Interviewer: What surface does this antibody Fv cover on its target, a helix-turn-helix transcriptional regulator from Bacillota?

Target: MKPRTWLKDYRSHFNYTQNDMAELLGIAVTTYASYEQGHRTPKVSSAKRYAQKMNINWSYFFTDDVRISYHNNKKEVTA

Starting Fv: VH: QVQLQESGPGLVAPSQSLSITCTVSGFSLTQYIINWVRQPPGKGLEWLGMINQFGRTSYNSALKSRLSISKDNSKSQVFLKMNSLHTDDTARYYCARLDLFYFVYWGQGTTLTVSS VL: DIVLTQSPASLSASVGETVTITCRASGNIGKILAWYQQKQGKSPQLLVYSASNLADGVPSRFSGSGSGTQYSLKINSLQPEDFGSYYCQHLSSPITTFGGGTKLEIK

This is the structural model for those sequences.
């Protein structure tokens, strides 16, 4: 399984560690690390929840060579 | 409503230290990243640094040796400290909330003048 | 580190004209680019995010475009309230860079 380097790239934008990502996604750090290393793949339902929190396409978890296009799901507050 | 408000000393002598506070409301510092940006009179915007929701920081490399960003989540306050002030540090200082990669919410800014 | 080169540095135009401001990145930034408007004495306001999406409340006479290293902000049919300064911005790993700005002045 290829490492998901796009996950590392994503978290670097915000100076997040793997532990920070795990906290953000509500999962164990060992689980997040296995996703980043490519040893495990989340279920589709989980990938959709993670992707919404990250503003990305959930299919990236199932794609080997990802070039991320970020989605803006609207600002959390509208004036 | 989301609001950010900067407060600082206004006037400081050279070689002294600056401390500016960003007080936020309408959101939690445990959920959002805060950035500091300054603007010298008649000049452009210069990013200074950020503090993420987990307390990790990043700084403008040209200023890193003089900058420190910290926060108190319980007081909804973010702090910018800058040492060894020069007259070139005269500027309006803003805090802004990062939404994804962009700044939707800004404070009104506070002016710092560094003068004898 | 990504450098954003904004041009022109200043621009004079009349109400009703169409203007274009450009922002060139020193490397591919993948449309992670915003445009801000700043009126004299005010905080910057987001106009365009992700290169081409208008922020809420921004008039349709504003448009952003570009990909890779070349990006533009176009303002059709200038209005009196459009005069001021414009900045492009990028966030990468985890530093933020602003362009040098474009001052848009009334002719």

Designer: VH covers a helix end, the following loop and the next helix, around target Phe14, Tyr16 and Asp20. Both chains reach the target's tail. All structures and binding effects here are model predictions, not experimental findings. Numbering is sequential along each chain, and residues without a VH or VL label are the target's.

Interviewer: The first mutant has glycine in place of VH Thr57, leucine in place of VH Phe101 and glycine in place of VL Tyr49. The originals contact, respectively, Asn15; His13, Phe14 and Tyr70; and Asn72. True or false: affinity rises.

Designer: False; predicted affinity falls sharply. No reliable pose emerges, so no single swap can be blamed. The starting Fv remains our template, the best design so far.

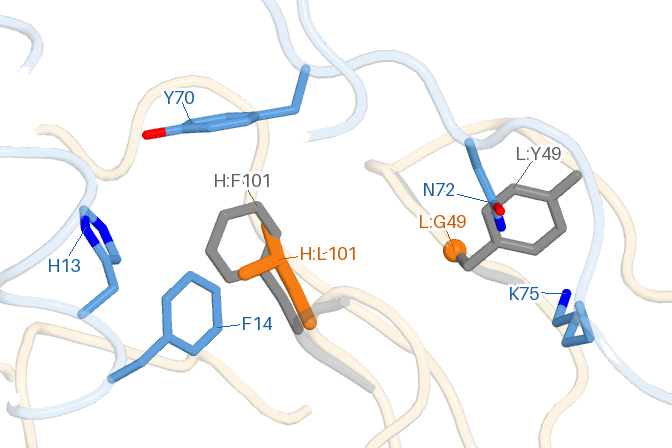
Leucine in place of VH Phe101 and glycine in place of VL Tyr49, overlaid on the earlier pose near His13, Phe14, Tyr70 and Asn72, with old side chains gray, new ones orange and target residues blue. The close-ups each come from a single predicted structure, whose polar contacts are dashed; a bond that most other predictions lack is treated as absent in the text.

Interviewer: Predict the effect of tyrosine in place of VL Gly30, which has no steady contact.

Designer: Complex formation looks unaffected, so the template stays. The ring meets Arg67, while VH Arg56 stops packing against Asn15, perhaps an even trade.

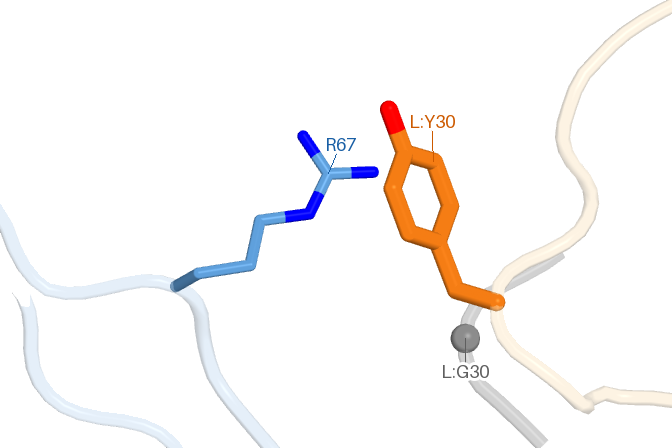
Tyrosine in place of VL Gly30, with Arg67.

Interviewer: Is it neutral to put phenylalanine in place of VH Tyr105 and glycine in place of VL Tyr49? They rest against Val77 and Asn72, respectively.

Designer: Yes, predicted neutral, and neither is kept. Both now only graze the tail, but VL Asn53 picks up Asn72, possibly compensating. This points suspicion for the first mutant toward its VH swaps.

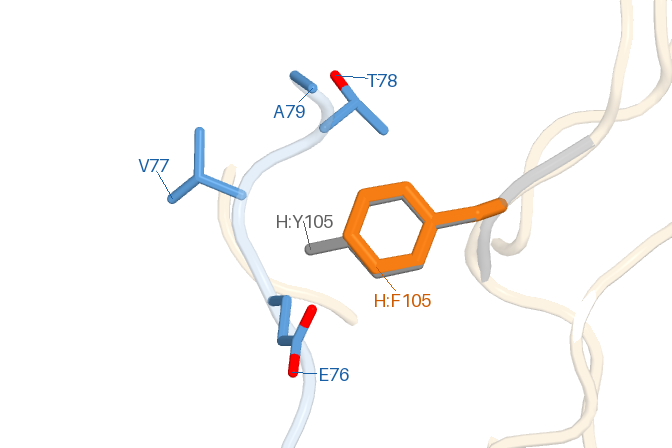
Phenylalanine in place of VH Tyr105, near Glu76 through Ala79.

Interviewer: Would alanine in place of both VH Tyr32 and VL Pro94 improve the binder? The tyrosine lacks steady contacts; the proline touches Asn15.

Designer: Probably, yes; predicted binding improves, making this the template. The pose shifts, and VL Ala94 keeps Asn15 while adding backbone hydrogen bonds with Ser12 and His13. Unlike proline, alanine has a backbone NH to donate, which may help. VH Ala32 makes no steady contact, but neither swap is isolated.

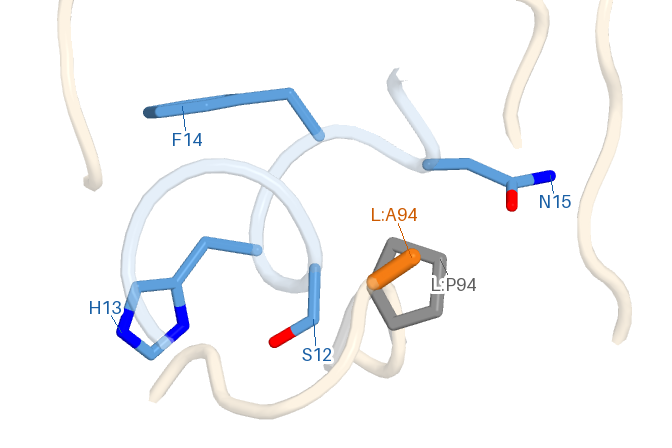
Alanine in place of VL Pro94, near Ser12 through Asn15.

Interviewer: Would I regret ordering glutamine in place of VH Phe54, leucine in place of VH Thr57 and serine in place of VH Phe101? Phe54 covers Tyr16, Asp20 and Glu23; the others contact Asn15 and the His13, Phe14, Tyr70 cluster.

Designer: Probably; predicted binding is far worse, with no dependable pose, so the template stands. Trading two rings for polar groups plausibly removes much buried surface, though the leucine could also contribute.

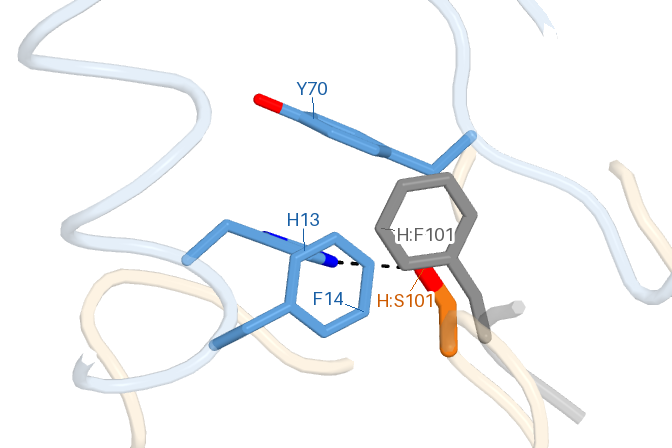
Serine in place of VH Phe101, with His13, Phe14 and Tyr70.

Interviewer: What is the net effect of isoleucine in place of VL Ala55, which has no steady partner?

Designer: None predicted, and it isn't kept. Isoleucine lies against Lys75, Glu76 and Val77, and VL Asp56 gains backbone hydrogen bonds there. Pinning a possibly flexible tail may cost as much as it earns.

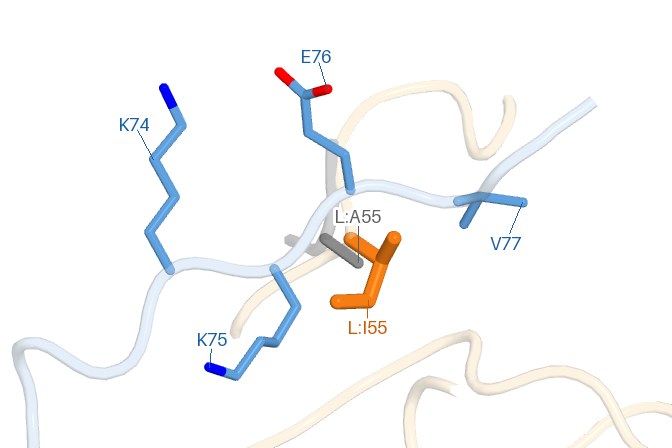
Isoleucine in place of VL Ala55, near Lys74 through Val77.

Interviewer: True or false: affinity rises with asparagine in place of VH Asp99, which lacks steady contacts, and histidine in place of VL Ile32, which touches Tyr70.

Designer: False; predicted affinity stays level, and the template holds. They hydrogen-bond to the backbones of Glu76 and Ile68, respectively, but the Tyr70 packing goes. The new bonds may merely replace bonds to water.

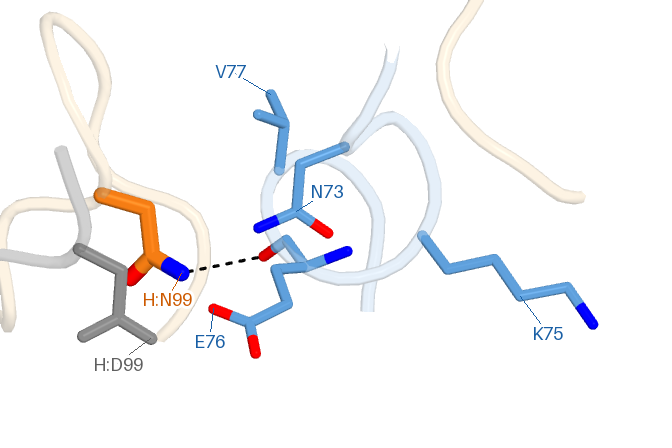
Asparagine in place of VH Asp99, near Lys75, Glu76 and Val77.

Interviewer: Predict the outcome of lysine in place of VH Arg56 and glycine in place of VL Ala94. The arginine pairs with Asp20 and touches Asn15 and Thr17; the alanine contacts Ser12, His13 and Asn15.

Designer: Complex formation is predicted to be strongly disfavoured, so both are dropped. Lysine keeps only the salt bridge, glycine only the Ser12 bond. The pose shifts, pulling VH Phe101 and VL Ile32 off Tyr70. Lost packing or a floppier loop could be responsible.

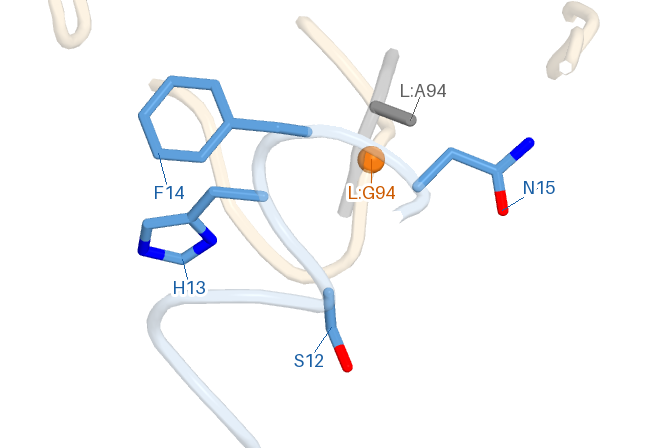
Glycine in place of VL Ala94, near Ser12 through Asn15.

Interviewer: Is phenylalanine in place of VH Leu100, which touches Asn55, Tyr70 and Asn73, neutral?

Designer: Yes, by prediction, so leucine stays. The ring keeps Asn55 and Tyr70 but loses Asn73; either hydrophobic side chain seems to fit.

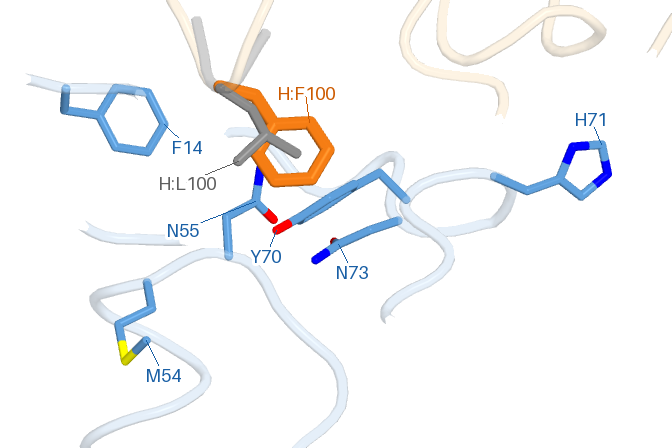
Phenylalanine in place of VH Leu100, near Asn55, Tyr70 and Asn73.

Interviewer: Would isoleucine in place of VH Gly26, leucine in place of VH Phe27 and histidine in place of VH Tyr102 help? Only the glycine grazes the target, at Thr78 and Ala79.

Designer: Probably not; predicted binding is unchanged, as is the template. None makes steady contact, suggesting they lie outside the working interface.

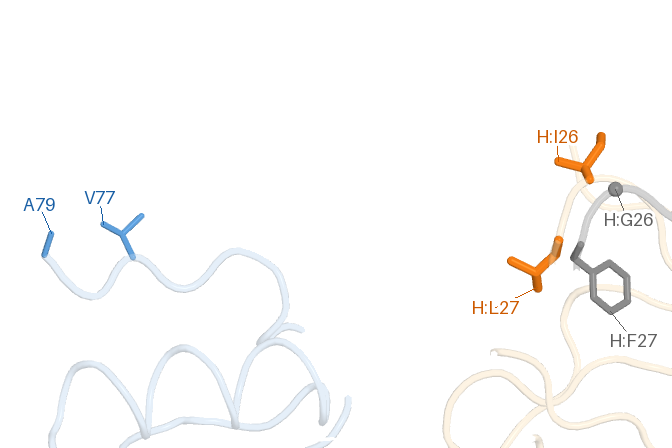
Isoleucine in place of VH Gly26 and leucine in place of VH Phe27, with Val77 and Ala79.

Interviewer: Would I regret phenylalanine in place of VH Leu100, tyrosine in place of VL Gly30 and asparagine in place of VL Ser93? The first two return from earlier; the serine just brushes Ser12 and His13.

Designer: No, predicted binding improves, and all three enter the template. In a shifted pose, VL Asn93 hydrogen-bonds to Ser12 and, through its backbone, His13. VH Phe100 retains only Asn55, and VL Tyr30 has no steady partner. Those two were each neutral before, which hints at the asparagine's longer polar reach, but it could take the combination.

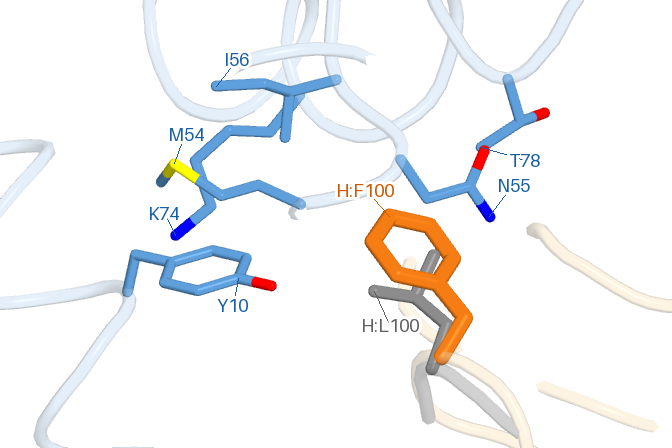
Phenylalanine in place of VH Leu100, near Met54, Asn55 and Ile56, with the old binder overlaid on the new pose.

Interviewer: What is the net effect of glycine in place of VL Lys31, which makes no steady contact?

Designer: A predicted gain, and this becomes the template. Glycine only skims Tyr70 and His71, but the pose shifts: VL Tyr30 forms a backbone hydrogen bond with Tyr70, VL Asn53 bonds to Asn73's backbone, and VH Phe100 reaches Ile56. Shedding bulk or freeing the backbone may let the loop settle closer.

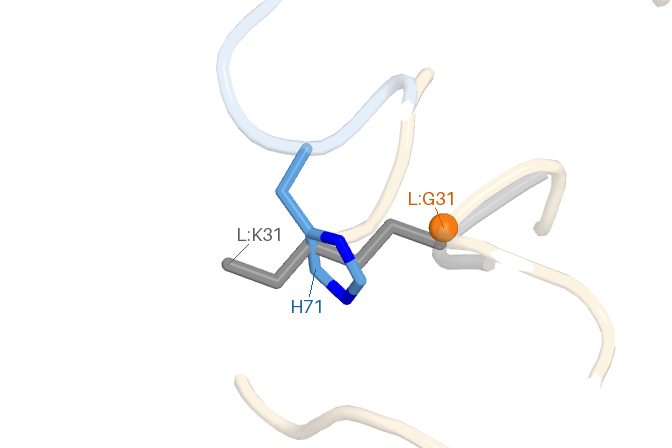
Glycine in place of VL Lys31, near His71, with the old binder overlaid on the new pose.

Interviewer: True or false: methionine in place of VH Phe54, now covering Tyr16, Asp20, Glu23 and Leu24, boosts affinity.

Designer: False; predicted affinity plunges, so phenylalanine stays. Methionine loses Tyr16 and Leu24, the hydrophobic partners. A flexible chain apparently cannot replace the broad, flat ring.

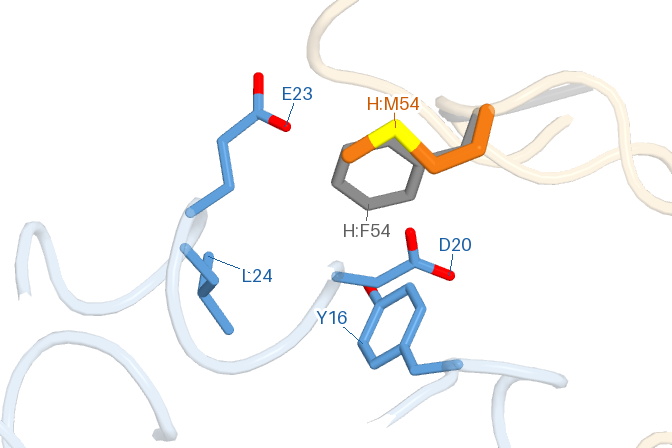
Methionine in place of VH Phe54, with Tyr16, Asp20, Glu23 and Leu24.

Interviewer: Predict the outcome of leucine in place of VH Asn52, which hydrogen-bonds to the Phe14 and Asn15 backbone and touches Tyr16.

Designer: Complex formation looks strongly disfavoured; asparagine stays. Leucine keeps Tyr16, but its side chain cannot hydrogen-bond, probably leaving that backbone unsatisfied. The pose shifts and VH Arg56 and VH Thr57 lose Asn15, which new contacts elsewhere don't offset.

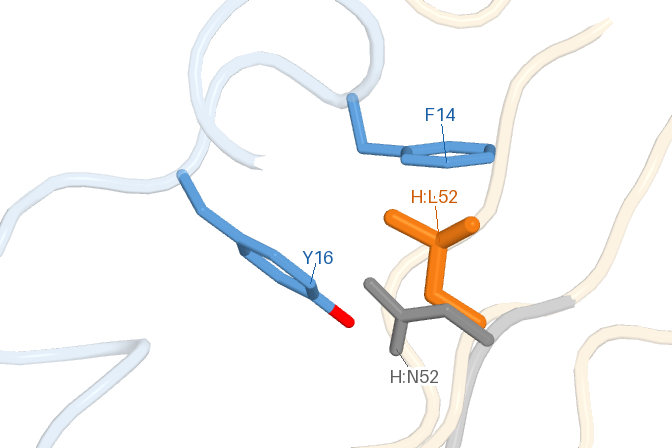
Leucine in place of VH Asn52, near Phe14 and Tyr16, with the old binder overlaid on the new pose.

Interviewer: Is it neutral to put tyrosine in place of VH Phe54, arginine in place of VH Leu98 and phenylalanine in place of VL Tyr30? The first covers that same patch, the second touches Phe14, and the third Arg67 and Tyr70.

Designer: No, it's predicted to be detrimental, and the template stands. VH Tyr54 loses Glu23 and Leu24, VH Arg98 trades Phe14 for a bond to His13's backbone, and VL Phe30 loses Arg67. Added polarity at hydrophobic spots may hurt, but the effects are entangled.

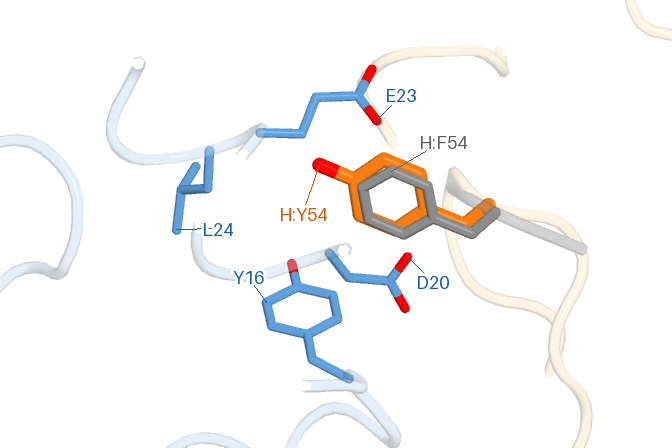
Tyrosine in place of VH Phe54, with Tyr16, Asp20, Glu23 and Leu24.

Interviewer: Would phenylalanine in place of VL Tyr49, now against Val77, and leucine in place of VL Ser92, which grazes His13, help?

Designer: Probably not; predicted binding is worse, so neither is kept. The ring moves to Lys74 and leucine still just grazes His13. VL Ser50 gains a bond to Tyr70, but VL Tyr30 and VL Gly66 lose theirs to Tyr70 and His71, and VH Phe100 leaves Ile56. Those indirect losses may explain it.

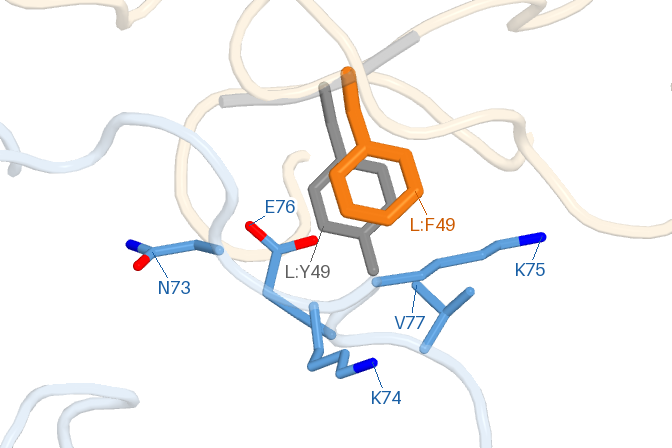
Phenylalanine in place of VL Tyr49, near Asn73 through Val77.

Interviewer: Which design is best overall?

Designer: The template carrying VH Ala32 and Phe100 with VL Tyr30, Gly31, Asn93 and Ala94. It is predicted to bind far better than the start, with a confidently modelled interface.

Its sequence: VH: QVQLQESGPGLVAPSQSLSITCTVSGFSLTQAIINWVRQPPGKGLEWLGMINQFGRTSYNSALKSRLSISKDNSKSQVFLKMNSLHTDDTARYYCARLDFFYFVYWGQGTTLTVSS VL: DIVLTQSPASLSASVGETVTITCRASGNIYGILAWYQQKQGKSPQLLVYSASNLADGVPSRFSGSGSGTQYSLKINSLQPEDFGSYYCQHLSNAITTFGGGTKLEIK

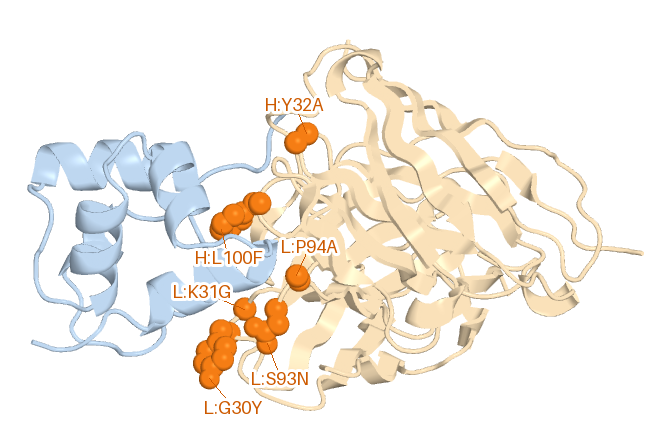
The final complex, target pale blue and binder pale orange, with side chains that differ from the start as orange spheres.

Interviewer: What does this target want from a binder?

Designer: The predictions favour hydrogen bonds along Ser12 through Asn15, from an amide at VH Asn52 and from VL Asn93 and Ala94. They favour a ring at VH Phe54 over Tyr16 and Leu24, and a compact VL Gly31 beside Tyr70 and His71. Less certainly, since they changed only in combinations, keep hydrophobic VH Leu98 and Phe101 around Phe14, VH Thr57 by Asn15, and VH Arg56 against Asp20. Avoid losing those rings or replacing the VH Asn52 amide with a hydrophobic group, and expect little from simply adding contacts at the tail's tip.